Interviewer: The target is a DUF4089 domain-containing protein from Caulobacter.

Target sequence: MALDAETKVFLDLKDQEIAPWTAARAAARDLPLPPEVLPTVIENVALLRAQASLFVSALQERVGGDHADGAPETFQP

Starting binder: SNVRLDLNLSKEELKEFIEVVLDMAIESGDFAYISGVLMLDILANEYPEDENIDYIEVDEQIFEKLEYALEEYKKRKAQ

Structure prediction before any mutation:
Amino acid sequence: MALDAETKVFLDLKDQEIAPWTAARAAARDLPLPPEVLPTVIENVALLRAQASLFVSALQERVGGDHADGAPETFQP
Amino acid sequence: SNVRLDLNLSKEELKEFIEVVLDMAIESGDFAYISGVLMLDILANEYPEDENIDYIEVDEQIFEKLEYALEEYKKRKAQ
Repeated sequence: MALDAETKVFLDLKDQEIAPWTAARAAARDLPLPPEVLPTVIENVALLRAQASLFVSALQERVGGDHADGAPETFQP
Repeated sequence: SNVRLDLNLSKEELKEFIEVVLDMAIESGDFAYISGVLMLDILANEYPEDENIDYIEVDEQIFEKLEYALEEYKKRKAQ
């Protein structure tokens, strides 16, 4: 697998997909999401997606070049 | 403006730390703890099995809460 499948799904989320993804992930963890904090939580998840994308790109450049996020063994947090 | 929180945790330790942050998120409803659980959970899925997770970069509000939670985790572990 080029990237972990969960990581690839996360990096490929569109902006409008972040909210339902966040809700599903929180439910899997039994984490309550009060409605009053939900917009801020979604913003923080979007920031992590951007950071993770930059991190994966930097790792792929070191290991195998500048290909898209498909390199099989080069993902790290 | 992101800040680096040093973790230096194994995958097993990170999962334990996530449970501490989850407890604080449930007790408080605080967005920083809630965001922290989700961000750490994503990192736990992405790290290699045999490497420590060295750090996470977060905004200042999340940093303060996670730093506090990390100190609590380390206290519990030392007991």

Designer: Every structure and binding effect here is computed rather than measured.

Interviewer: The first trial is D41S, in the binder's second helix. What does Asp41 touch, and how does serine fare?

Designer: The starting design has no reliable pose, so I can't assign contacts. Serine ranks worse, and its pose is uncertain too. Lost charge or reach may be responsible.

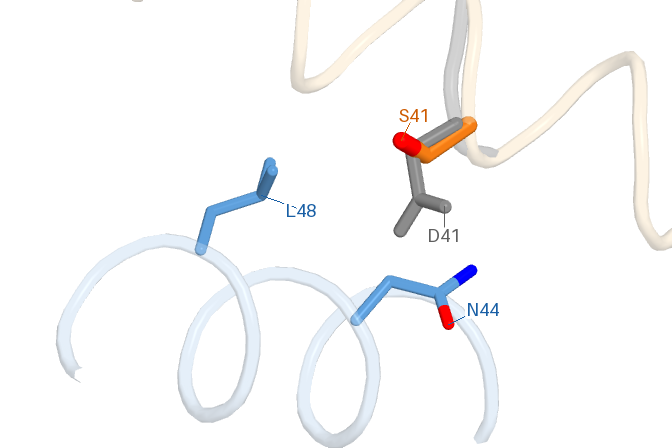
D41S near target Asn44 and Leu48, with the old binder overlaid on the new pose, the old side chain gray, the new orange and target residues blue. In every panel, a dashed line is a polar contact in that particular model; the text goes by what most predictions agree on, which may be fewer bonds.

Interviewer: What about M39F, in the same helix?

Designer: Met39 has no dependable contacts, and the ranking is essentially unchanged. The aromatic ring does not settle the pose, so the start remains the incumbent.

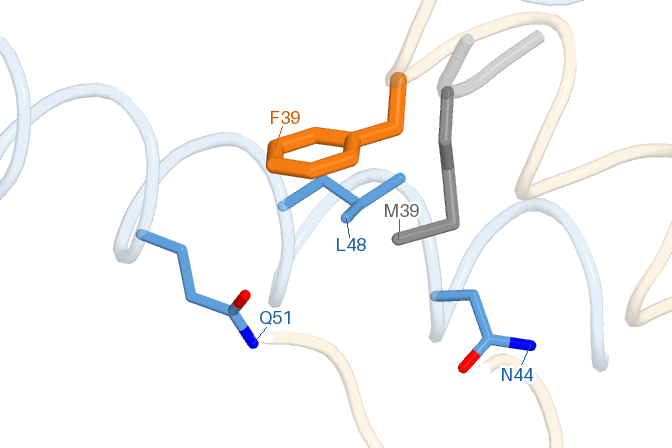
M39F with target Asn44, Leu48 and Gln51.

Interviewer: And L22I/V37F, spanning the first and second helices?

Designer: Neither old residue has clear partners. The pair ranks about level with the incumbent, and reshaping these hydrophobic side chains leaves the placement unresolved.

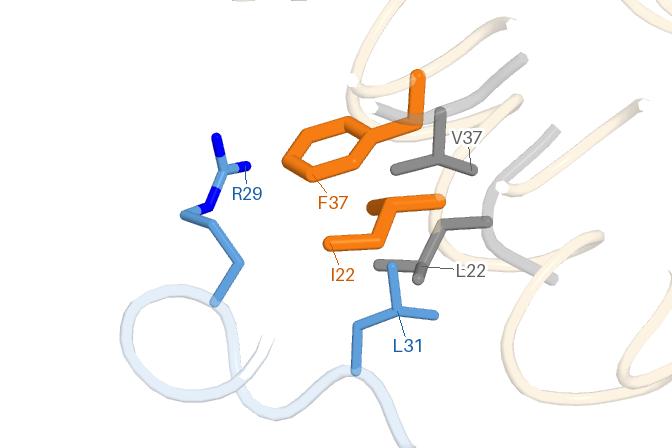
L22I/V37F with target Arg29 and Leu31.

Interviewer: How does V37L/E46Q do?

Designer: Both sit in the second helix, with unknown contacts. The predicted effect is negative. Without a trustworthy pose, I can't explain it, and either the added bulk or the lost charge could matter.

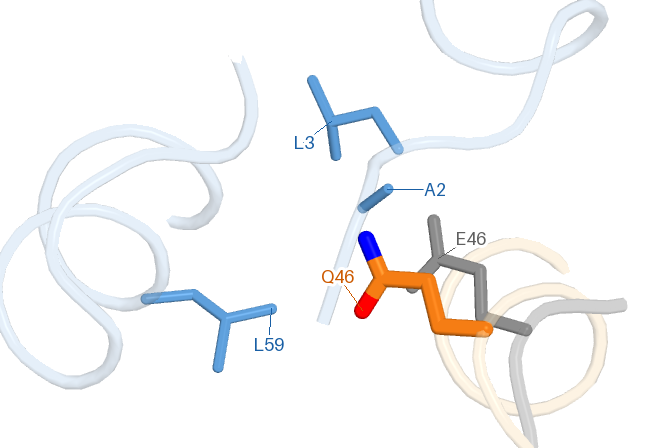
E46Q, overlaid on the new pose, with target Ala2, Leu3 and Leu59.

Interviewer: What happens with D41N/I42Y?

Designer: These helix neighbors also lack assignable partners. The variant ranks worse and still can't be placed. It removes a charge and adds a large ring together, so neither takes the blame alone.

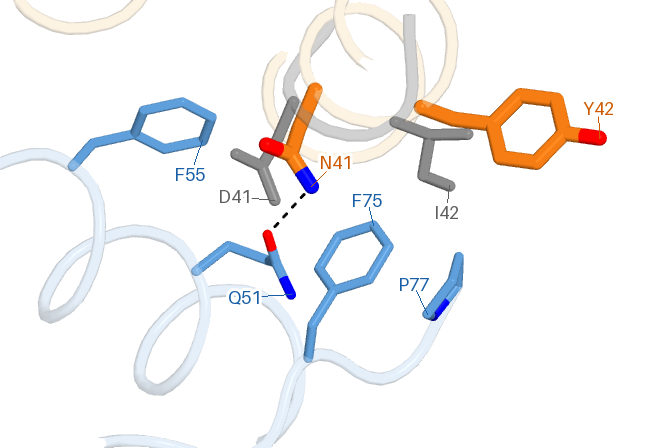
D41N/I42Y, overlaid on the new pose, with target Gln51, Phe55, Phe75 and Pro77.

Interviewer: And D41Q by itself?

Designer: Asp41's partners remain unknown, and glutamine ranks worse, again without a clear pose. Serine, asparagine and glutamine all appear in poorer variants, which suggests that the negative charge matters.

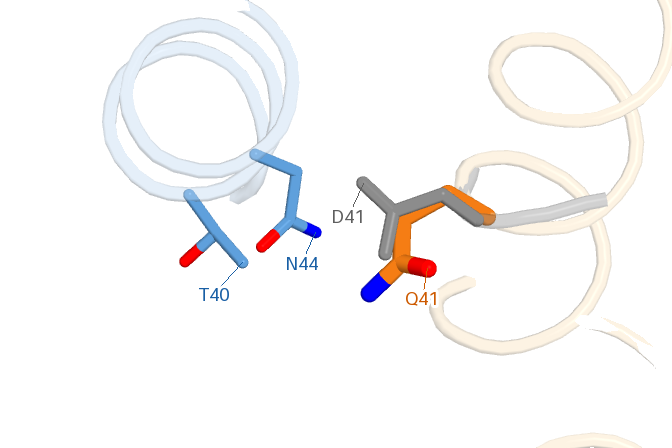
D41Q, overlaid on the new pose, with target Thr40 and Asn44.

Interviewer: What does L38Q/D59G do?

Designer: Binder Leu38 lies in the second helix and Asp59 in the second strand, neither with defined contacts. The predicted effect is negative. Glycine might loosen the strand, but the pose is uncertain and the replacements aren't separated.

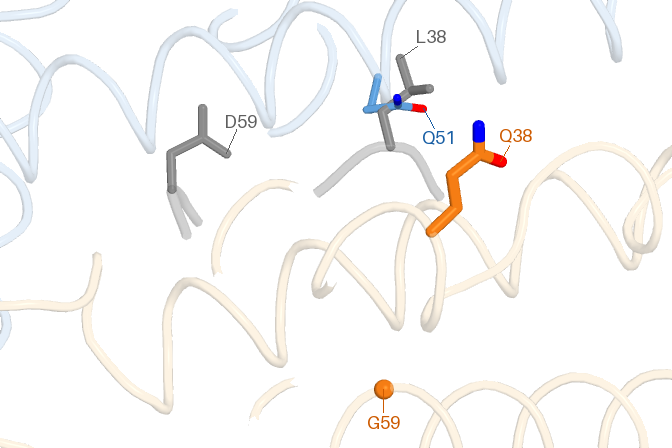
L38Q/D59G, overlaid on the new pose, with target Gln51.

Interviewer: How about L38R alone?

Designer: Starting from the same unplaced leucine, it ranks worse. A long, positively charged side chain may be unwelcome here, though no reliable contacts show why.

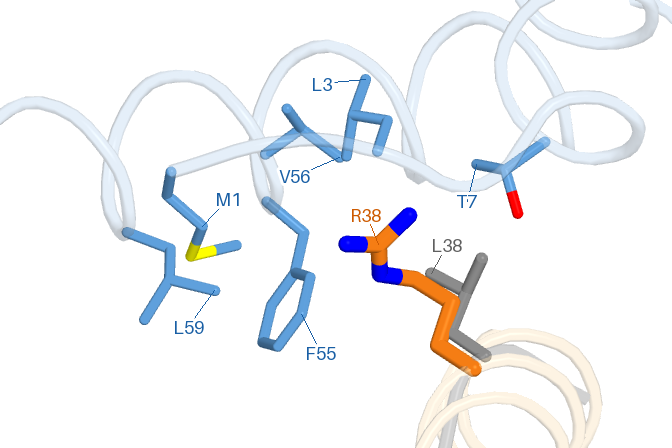
L38R, overlaid on the new pose, with target residues including Leu3, Thr7 and Phe55.

Interviewer: Next is L22A/F31P, in the first and second helices.

Designer: Neither large side chain has established partners. The pair ranks better and becomes the incumbent. A credible pose now appears: binder Pro31 rests against target Val37 and Thr40, while binder Ala22 grazes target Leu31. Smaller side chains may let the helices approach the target, but I can't credit either separately.

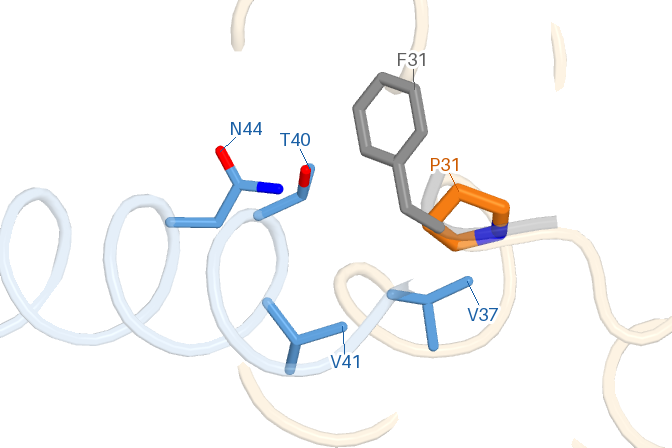
F31P with target Val37, Thr40, Val41 and Asn44.

Interviewer: What does M39F do on this background?

Designer: Binder Met39 now lies against target Leu48. Phenylalanine ranks far better and is carried forward. Its ring covers Leu48, Gln51 and Ala52 on a target helix, and the pose shifts. Binder Asn2 gains a hydrogen bond to target Gln51, and binder Leu38 moves from target Leu31 to Trp21 and Thr22, while some packing on target Pro32 and Arg29 goes.

The broad ring probably fills this surface better than methionine. Since it made no difference earlier, its benefit seems to depend on L22A/F31P.

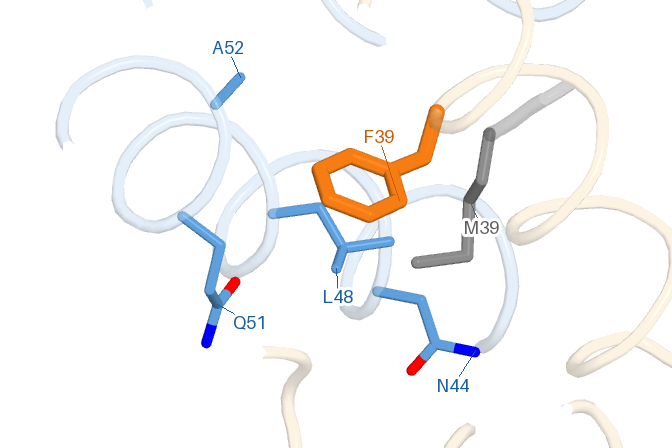
M39F with target Asn44, Leu48, Gln51 and Ala52.

Interviewer: How does V37Q compare?

Designer: Binder Val37 sits against target Arg29 and Leu31. The predicted effect is strongly negative. Glutamine keeps only Leu31, and packing elsewhere on target Thr22 and Phe55 is lost, despite gains that include a salt bridge from binder Asp41 to target Arg25. In this pose, a nonpolar side chain probably suits the leucine and the arginine's hydrocarbon stem better.

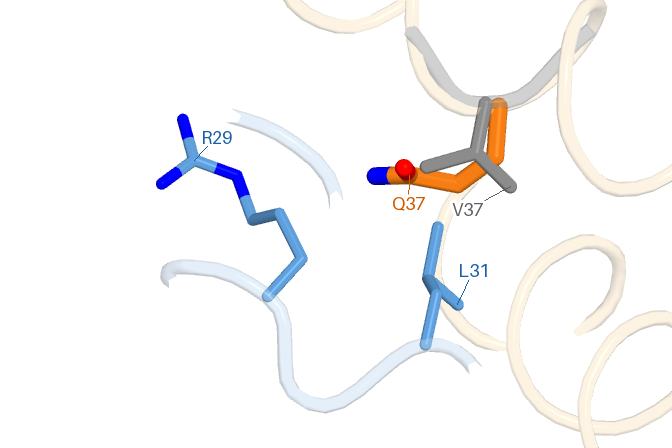
V37Q with target Arg29 and Leu31.

Interviewer: And L43I, farther along that helix?

Designer: Binder Leu43 touches target Ala52 and Phe55. Isoleucine ranks worse. It retains Phe55 but loses Ala52, likely because branching nearer the backbone puts the same volume in a less useful place.

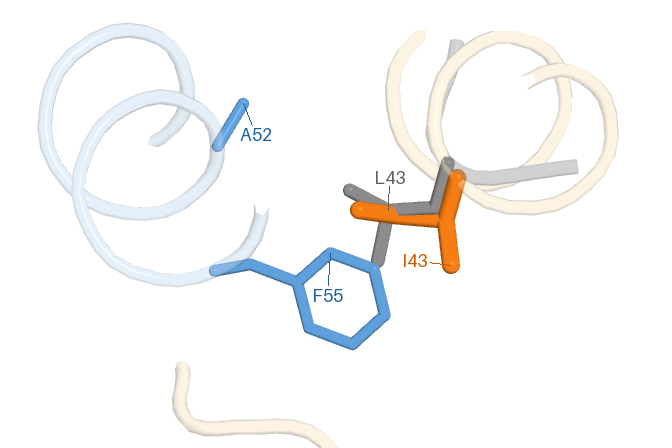
L43I with target Ala52 and Phe55.

Interviewer: What about V58Q, in the second strand?

Designer: Binder Val58 only brushes target Gln51. This trial ranks far worse. The new glutamine packs against Gln51 and hydrogen-bonds to it, while binder Asn2 loses its own bond to that residue. The amides may compete, and giving up valine, which favors strands, may also unsettle the binder.

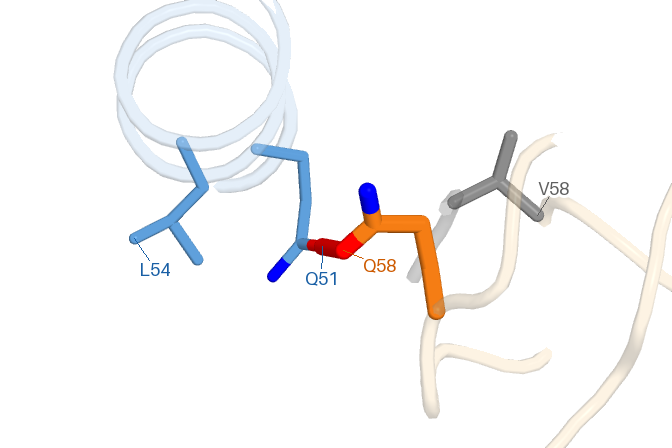
V58Q, overlaid on the new pose, with target Gln51 and Leu54.

Interviewer: What follows from F39K?

Designer: Binder Phe39 spans target Leu48, Gln51 and Ala52. Lysine has a large negative predicted effect. It finds no lasting contact, the pose shifts, and the salt bridge from binder Glu19 to target Arg29 disappears, along with packing by binder Pro31 and Val37. A flexible, charged side chain is presumably a poor match for this largely nonpolar patch.

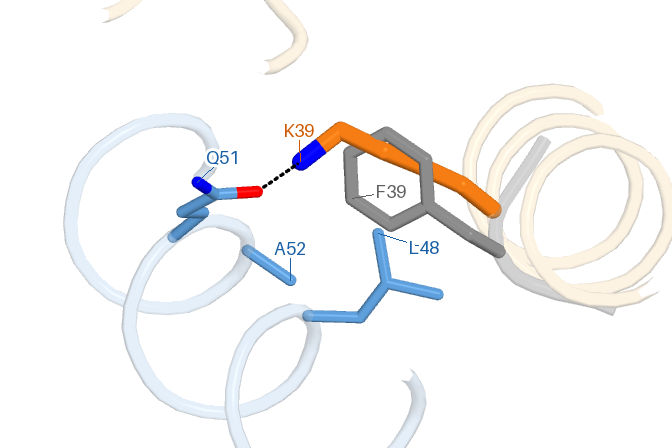
F39K with target Leu48, Gln51 and Ala52.

Interviewer: How does D59P fare, back in the second strand?

Designer: Binder Asp59 leans on target Leu47. Proline ranks better and joins the incumbent. It contacts target Leu47, Leu48 and Gln51, and binder Glu57 gains a backbone hydrogen bond to that glutamine. Binder Ile26 and Pro31 also pick up target Leu31 and Val41, respectively. Proline's nonpolar ring plausibly suits the leucines, and its rigidity may hold the strand in place.

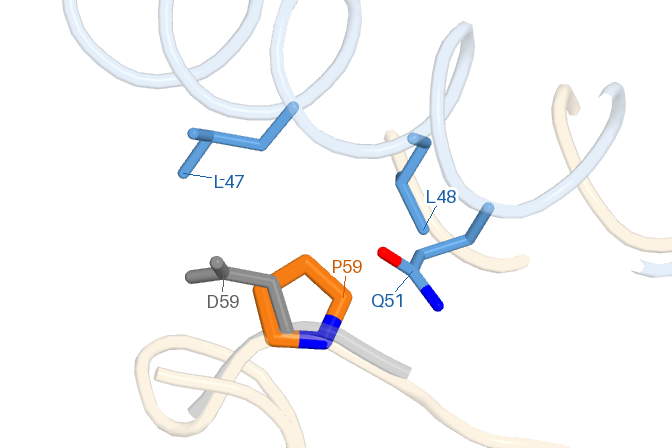
D59P with target Leu47, Leu48 and Gln51.

Interviewer: And I42W, in the second helix?

Designer: Binder Ile42 nestles against target Thr7, Phe10 and Trp21. Tryptophan ranks far worse. It keeps Thr7 and Phe10 and reaches target Leu11, Ala52 and Val56, but leaves Trp21. Despite other gains, binder Phe39 loses target Gln51, binder Leu43 loses target Ala52, and binder Glu46 loses its hydrogen bond to the backbone of target Asp4. The bulky ring seems to displace its neighbors.

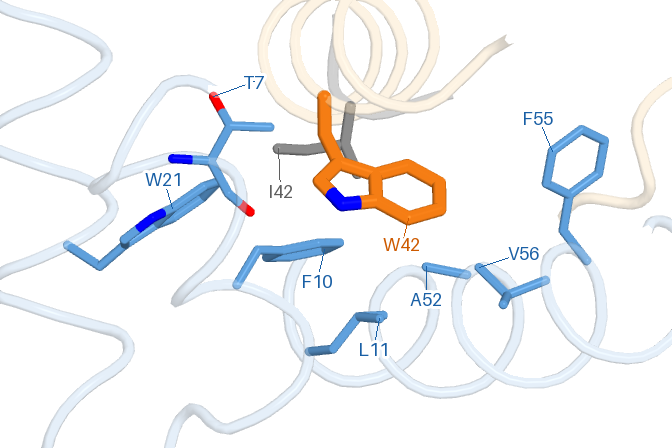
I42W with target residues including Thr7, Phe10, Trp21 and Ala52.

Interviewer: What about I26K/L38Q?

Designer: Binder Ile26, in the first helix, touches target Leu31, and binder Leu38 meets target Trp21, Thr22 and Arg25. The predicted effect is neutral, so the incumbent stays. Both new side chains keep those partners, and Gln38 adds hydrogen bonds to the side chain and backbone of target Thr22. Elsewhere, binder Ile34 and Ile42 gain packing while Val37 and Pro59 lose some. The new bonds may merely repay the cost of taking polar groups out of water.

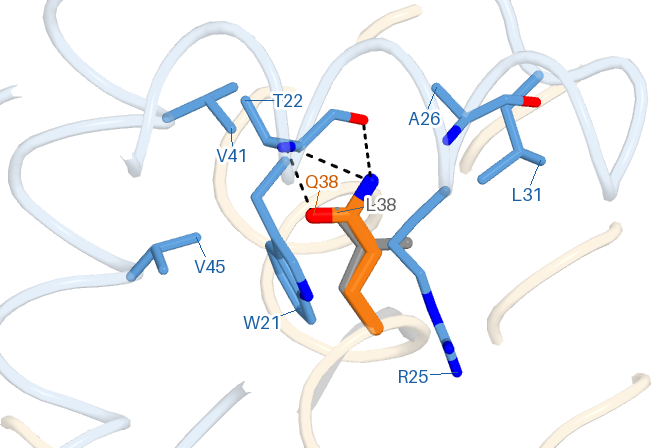
L38Q with target residues including Trp21, Thr22 and Arg25.

Interviewer: Which design is best overall?

Designer: The one carrying L22A/F31P/M39F/D59P. It ranks far better than the start, and its interface is predicted with confidence.

Final binder: SNVRLDLNLSKEELKEFIEVVADMAIESGDPAYISGVLFLDILANEYPEDENIDYIEVPEQIFEKLEYALEEYKKRKAQ

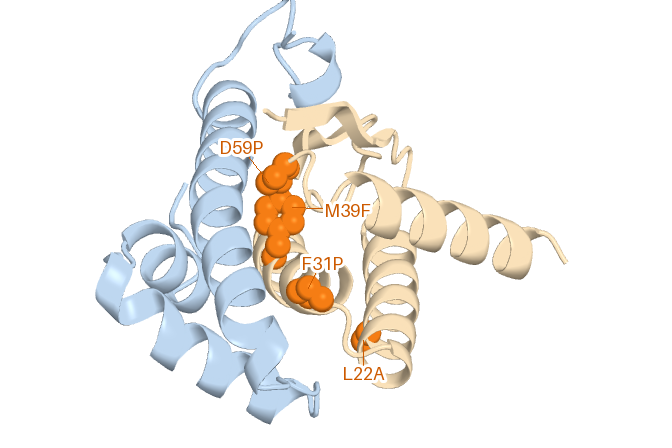
The whole final complex, with the target pale blue, the binder pale orange and side chains that differ from the start as orange spheres.

Interviewer: So what does this target want from a binder?

Designer: The predictions favor a closely fitted, nonpolar face on the binder's second helix. That means an aromatic ring at position 39 over target Leu48, Gln51 and Ala52, isoleucine at 42 against target Phe10 and Trp21, leucine at 43 against target Ala52 and Phe55, and a hydrophobic residue at 37 beside target Arg29 and Leu31. Binder Ala22 and Pro31 are favored as a pair, as is Pro59 against target Leu47 and Leu48. Binder position 38 takes leucine and tolerates glutamine, at least alongside Lys26.

Polar contacts surround that face in the final model. Binder Glu19 and Asp41 form salt bridges with target Arg29, binder Glu46 hydrogen-bonds to target Asp4 and Thr7, and binder Asn2 and Glu57 engage target Gln51.

The predictions disfavor lysine at binder position 39, arginine at 38, glutamine at 37 or 58, tryptophan at 42, isoleucine at 43 and loss of the acid at 41. They also warn against judging a replacement by its own new contacts without checking what its neighbors lose.